# Mutating a minibinder against the copper resistance protein CopZ

The target was the copper resistance protein CopZ from Paracoccus, or possibly one domain of it. Its binding site combined a short helical stretch, strands bearing aromatic side chains, and several loops.

Target sequence: MGRALALVLLLLTGCREEQTQVVDPLPLTGAALQQVGPKAQVHLKGLEGAPLFFAQVRDAVAYSRHPDASHPVLAIWVSDMGATGATWEKPGAMNWIHAGAAHYVVGSSRRGGSGKPELVPFAQEAAARDFAAAQGGVVMDLVTIPDSAVDGAGE

Starting binder, 67 residues in three helices: SVEEEIEEILANAPKYREELLAFVEEQYEKADPSKKEALKFMLETIKNLPDEQFAVFVLFFLMQFGQ

A model of the two together, with the target as the first chain:
Amino acid sequence: MGRALALVLLLLTGCREEQTQVVDPLPLTGAALQQVGPKAQVHLKGLEGAPLFFAQVRDAVAYSRHPDASHPVLAIWVSDMGATGATWEKPGAMNWIHAGAAHYVVGSSRRGGSGKPELVPFAQEAAARDFAAAQGGVVMDLVTIPDSAVDGAGE
Amino acid sequence: SVEEEIEEILANAPKYREELLAFVEEQYEKADPSKKEALKFMLETIKNLPDEQFAVFVLFFLMQFGQ
């Protein structure tokens, strides 16, 4: 049994209800699993091991700029869209990079599963520049992304 | 269906958690130093995520590798 499951995980390389809540953002849900584009995790101090999962990177960045005062942000991890095998439809579950270390394409033609413009993170600046050349947008560091790119005013 | 798959994982959460931890721990041991911090956070998430969120996380994980 355990050997077979381990083999399935390796071969899959292996190869993962609505919650009504006053606190935003919501945890990752079954509906959010089907949304395309890079994902994000926000880890809160005092709530270790129970991250807020975001189906959209833009929403995690917005959250980080207005966090719950009771629980400071400990760390933010985002999908490296330059990682081998990462696609818009399957962004990856192991290719997490520190949000502060990523290079973001802002304003590309790519939209997340919400239909809004999305921030596209890359571990390597060169990969971000290649993406921007192909899909439009401007490469930015996390701290320079304007609030207007993440505030929900997008179309 | 996604709901059926989540229910199956939830019903077997201890088994999935044990096996996923073993897999990610192996990846952590082999990983380039630049990747170890992210894997450490992933291990903490797998250890501590409540069963309902864990089942969703496992399904997300499996969907990235399957068709």
């Amino acid at each position: 049994m355990g050997r077979a499951l381990a083999l399935v995980l390796l071969l899959l390389t292996g190869c993962r209800e609505e919650q009504t809540q006053v606190v935003d953002p919501l945890p990752l849900t079954g509906a959010a699993l089907q949304q395309v584009g890079p994902k994000a995790q926000v880890h809160l101090k005092g709530l270790e091991g129970a991250p807020l999962f975001f189906a959209q990177v833009r929403d995690a960045v917005a959250y980080s700029r207005h966090p719950d005062a009771s629980h400071p942000v400990l760390a933010i991890w985002v999908s490296d869209m330059g990682a081998t095998g990462a696609t818009w439809e399957k962004p990856g579950a192991m290719n997490w990079i520190h949000a502060g270390a990523a290079h973001y394409v802002v304003g590309s033609s790519r939209r997340g599963g919400s239909g809004k413009p999305e921030l596209v993170p890359f571990a390597q600046e060169a990969a971000a520049r290649d993406f921007a050349a192909a899909q439009g947008g401007v490469v930015m560091d996390l701290v320079t992304i304007p609030d207007s790119a993440v505030d929900g005013a997008g179309e | 269906s996604v709901e059926e798959e989540i229910e199956e994982i939830l019903a077997n959460a201890p088994k999935y958690r044990e096996e996923l931890l073993a897999f990610v721990e192996e990846q952590y041991e082999k990983a380039d130093p630049s990747k170890k911090e992210a894997l450490k956070f992933m291990l903490e998430t797998i250890k501590n995520l409540p069963d309902e969120q864990f089942a969703v996380f496992v399904l997300f994980f499996l969907m990235q590798f399957g068709q």

All structures and outcomes here came from computational prediction, and binding was never measured.

The binder's second helix initially lay against target H43, P51 and W77, and its third against target L33, F53 and the K90–M94 loop. Each round mutated the working design, the best so far, and was judged against it.

## Round 1: F41→R/V58→D/F65→L

These mutations gave a much poorer predicted binder, with no reliable placement on the target. Binder F41 had rested on target H43, A75 and W77, and F65 on target M94, while V58 had no stable contact. The new charges may have suited hydrophobic positions badly.

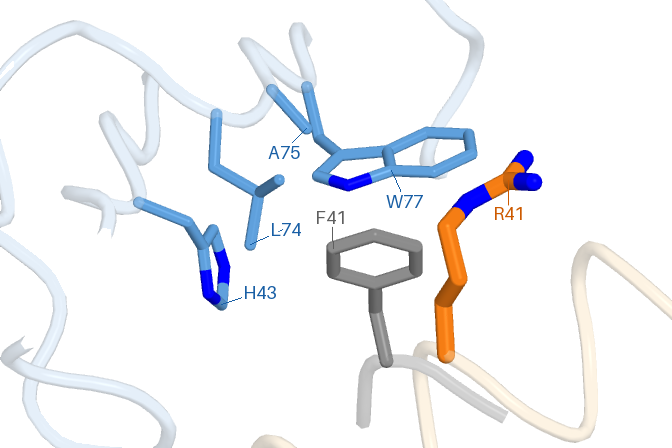
F41→R overlaid on the earlier pose near target H43 and W77, with the old side chain gray, the new orange and target residues blue. These views use one predicted model apiece and draw its polar contacts as dashes; the text follows the consensus of the predictions, so the two can differ.

## Round 2: F60→W/F65→E

The predicted effect was positive, and this became the working design. In a shifted pose, binder W60 kept target L33 and A93 and exchanged K39 for F53 and W96, suggesting that the larger ring suited this aromatic patch. Binder E65 only grazed the target loop. Neither mutation was tested alone.

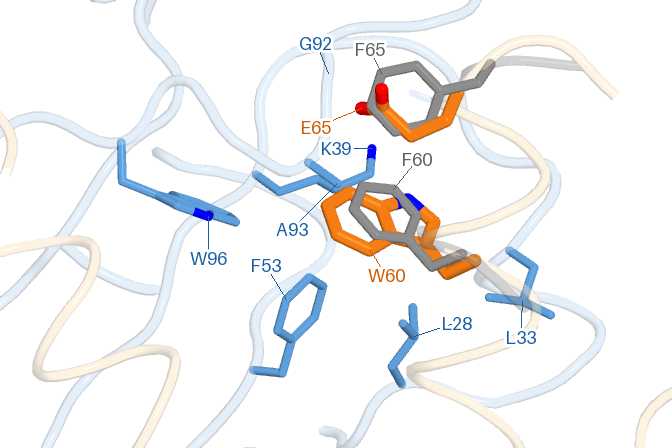
F60→W/F65→E near target L33, F53, A93 and W96.

## Round 3: F23→M/E37→S/F61→L

This variant was a far poorer predicted binder and could not be placed confidently. Binder E37 had lain against target W77, and F61 against target A93 and M94, so smaller side chains may have covered them less well. Binder F23 had no lasting contact.

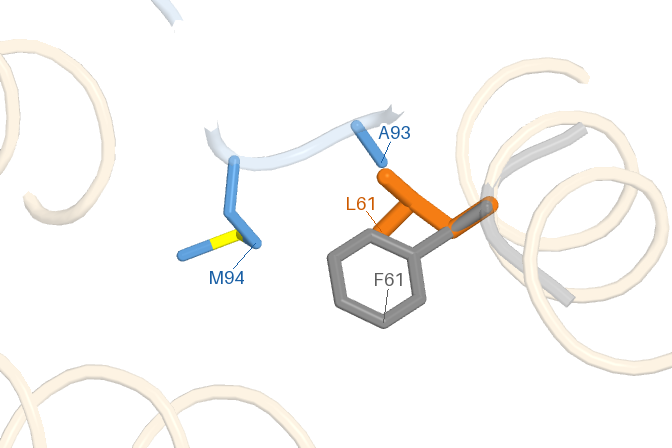
F61→L beside target A93 and M94.

## Round 4: E37→D/W60→Y/Q64→W

The predicted effect was strongly negative, leaving no dependable pose. The mutations shortened binder E37, shrank the ring at 60, and replaced Q64, whose amide had hydrogen-bonded to the backbone of target G92. Any of these could have mattered.

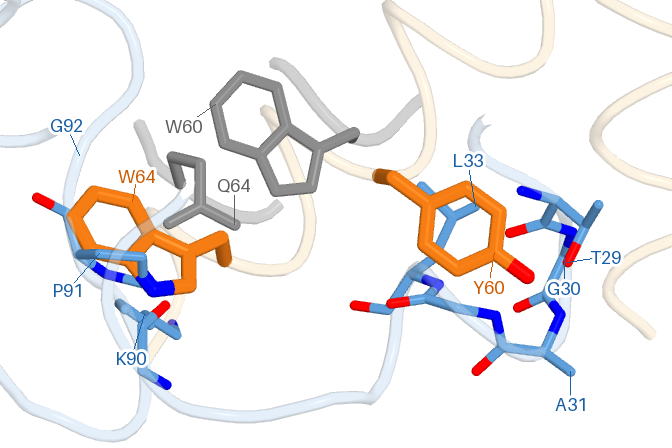
Q64→W and W60→Y overlaid on the earlier pose near target L33, P91 and G92.

## Round 5: E37→F/Q64→W

A much poorer predicted binder resulted, again without a trustworthy pose. Tryptophan may have been too bulky for binder Q64's place against target P91–A93, though phenylalanine beside target W77 could also have been responsible.

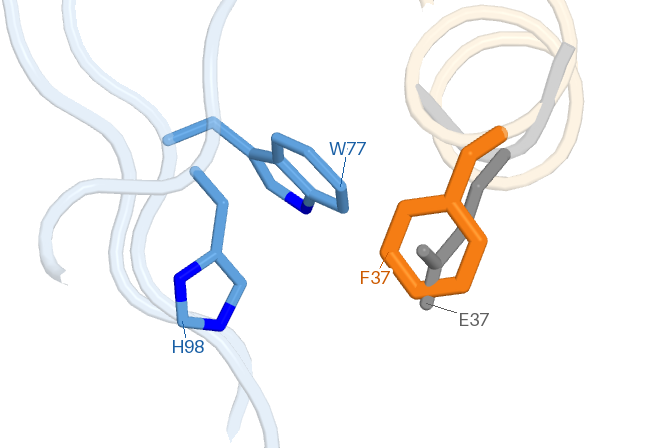
E37→F overlaid on the earlier pose near target W77 and H98.

## Round 6: F41→V/E44→D

The pair had a negative predicted effect. The pose moved, and binder V41 reached only target W77, where phenylalanine had also covered H43 and A75. Valine was probably too short. Binder D44 lost a faint contact with target G49.

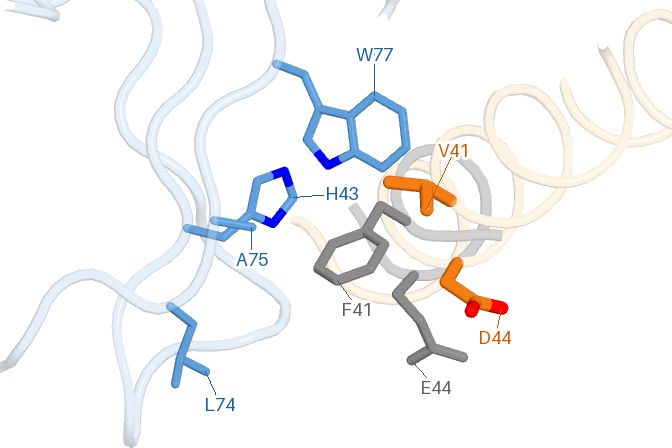
F41→V/E44→D with target H43, A75 and W77.

## Round 7: A38→S/F41→L/F61→H

Here the predicted effect was sharply negative, and no convincing pose emerged. Binder A38 had nestled against target W77 and W96, and F61 against target A93 and M94. Added polarity may have suited neither spot, and leucine's effect at 41 could not be separated.

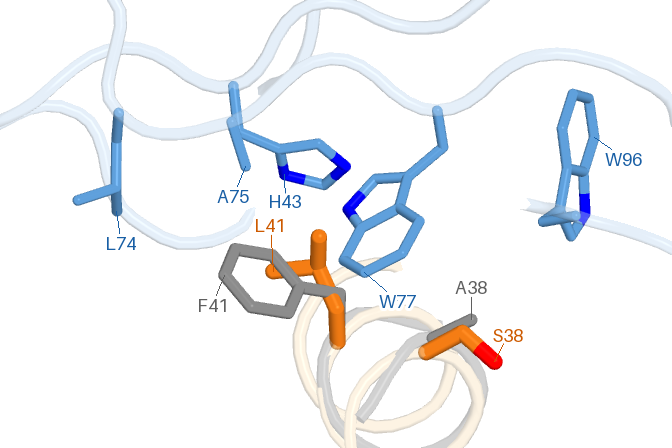
F41→L and A38→S overlaid on the earlier pose near target H43, W77 and W96.

## Round 8: V2→S

This mutation made a better predicted binder and was carried forward. Both side chains merely brushed target Q34, so local contacts did not explain the gain. As the pose shifted, binder T45 met target F53 and binder A38 left target W96.

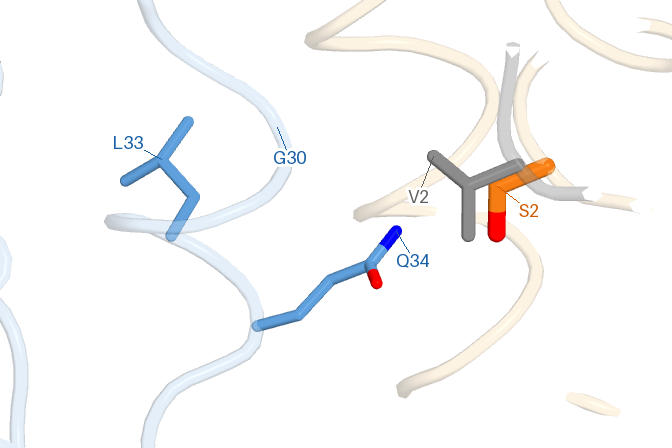
V2→S near target G30, L33 and Q34.

## Round 9: E37→G/E44→D

The variant was a poorer predicted binder. Binder G37 hardly reached target W77, and glycine may also have loosened the second helix. Position 44 still just skimmed target G49, while binder A38 regained target W96.

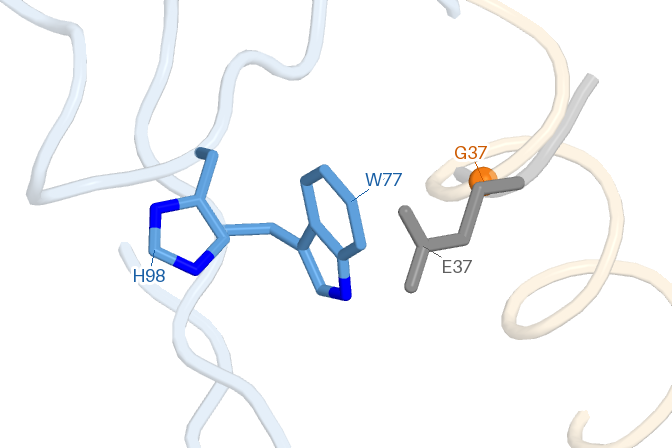
E37→G beside target W77 and H98.

## Round 10: F41→M/F57→Y/M63→Q

The predicted effect was strongly positive, making this the working design. Binder M41 retained target H43 and W77 and traded L74 and A75 for Q41 and W96, perhaps because its flexible chain fitted between them. Binder Y57 stayed on target F53. Binder Q63 hydrogen-bonded to target Q34, which methionine had only grazed, and binder E37 gained a hydrogen bond to target H98. No single mutation could be credited.

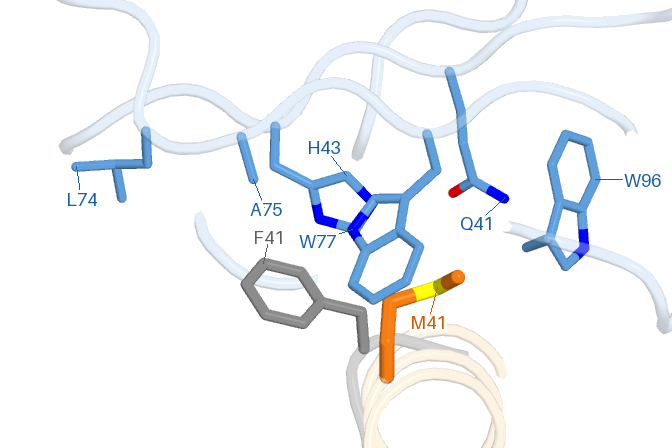
F41→M among target Q41, H43, W77 and W96.

## Round 11: F61→L

On its own, this mutation gave a poorer predicted binder. Leucine kept target A93 but lost M94. Binder Q27 also left M94, and binder E65 lost its hydrogen bond to the target's A93 backbone, although W60 picked up target K39. The phenyl ring seemed to help seat this loop.

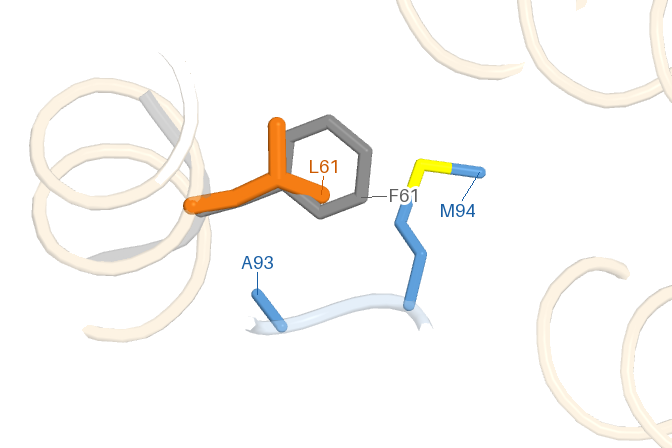
F61→L beside target A93 and M94, with the old binder overlaid on the new pose.

## Round 12: E7→A

The predicted effect was neutral, and the mutation was not kept. Neither side chain at this first-helix position made steady contact with the target.

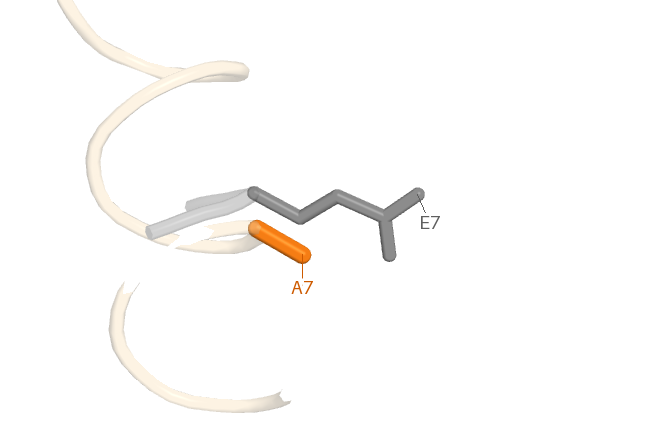
E7→A, with no target residue close enough to draw.

## Round 13: M42→R

This one change produced a far poorer predicted binder with no credible pose. Binder M42, in the second helix, had pressed against target M94 and W96. Arginine probably forced a charge into that hydrophobic contact.

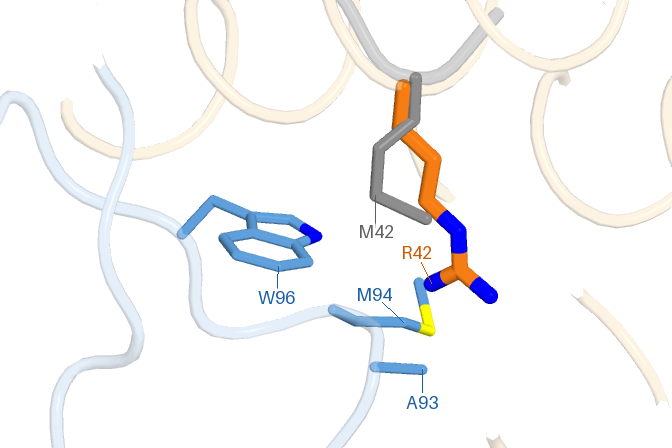
M42→R overlaid on the earlier pose near target A93, M94 and W96.

## Round 14: E37→S/L49→E/Q63→E

Together these had a large negative predicted effect, and the binder's placement became uncertain. They replaced the binder's hydrogen-bond partners for target H98 and Q34. They also charged binder loop residue L49, which had lightly touched target G49–P51.

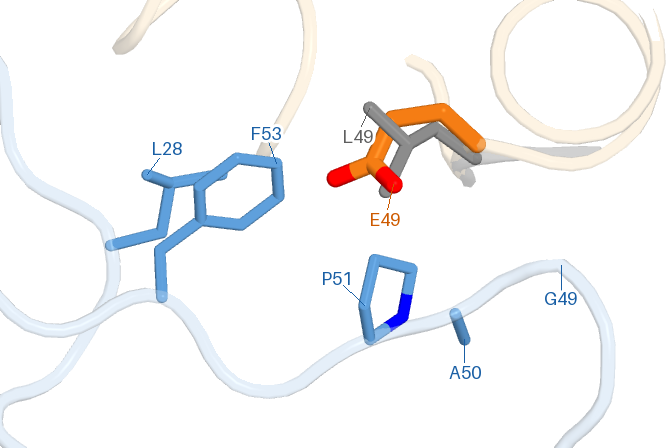
L49→E overlaid on the earlier pose near target G49, A50, P51 and F53.

## Round 15: F23→E/E37→R/F61→Y

The result was a much poorer predicted binder in a shifted pose. Binder F23 had by now been resting on target M94, and glutamate lost that contact. Binder R37 touched target W77 and H98 without the hydrogen bond. Binder Y61 kept target A93 and M94, but Q27 and E65 lost their respective contacts with M94 and A93.

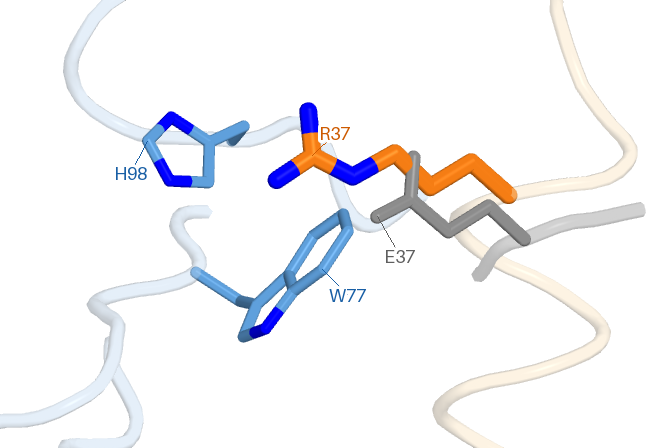
E37→R beside target W77 and H98.

## Round 16: E37→V/Y57→M/Q63→M

The predicted effect was heavily negative, and the pose moved. Binder V37 and M63, lacking polar groups, lost the hydrogen bonds to target H98 and Q34, and M57 left target F53. Binder E65 came off the target loop, and new packing on target L33 and K39 apparently did not compensate.

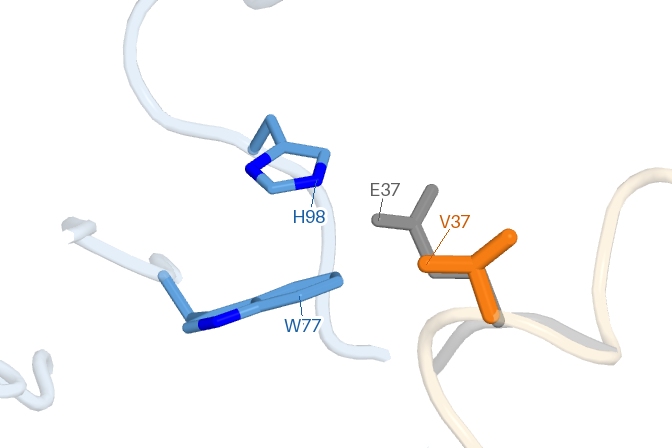
E37→V beside target W77 and H98.

## What the predictions favored

The best design came from round 10 and carried V2→S/F41→M/F57→Y/F60→W/M63→Q/F65→E. It was a far better predicted binder than the start, with a confidently modelled interface.

Final sequence: SSEEEIEEILANAPKYREELLAFVEEQYEKADPSKKEALKMMLETIKNLPDEQFAVYVLWFLQQEGQ

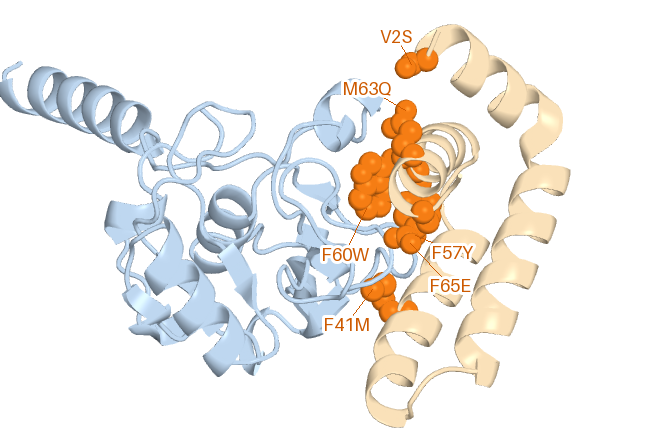
The final complex, with the target pale blue, the binder pale orange and side chains that differ from the start as orange spheres.

The predictions favored a hydrophobic centre. Binder A38, M41 and M42 covered target W77, W96 and M94, while aromatic Y57, W60 and F61 covered target F53, L33 and A93–M94, and F23 also met M94. Single mutations gave the clearest evidence, supporting methionine over arginine at binder position 42, phenylalanine over leucine at 61, and serine over valine at the peripheral position 2.

Around that centre, the favored design used long polar side chains: binder E37 bonded to target H98, Q63 to target Q34, and Q64 and E65 to the backbone of target G92 and A93. Every replacement of E37 appeared in a poorer predicted binder, though never alone. The predictions argued against a charge at binder position 42 or leucine at 61 and, less certainly, against a short or charged side chain at 41, bulk at 64, or giving up those hydrogen bonds.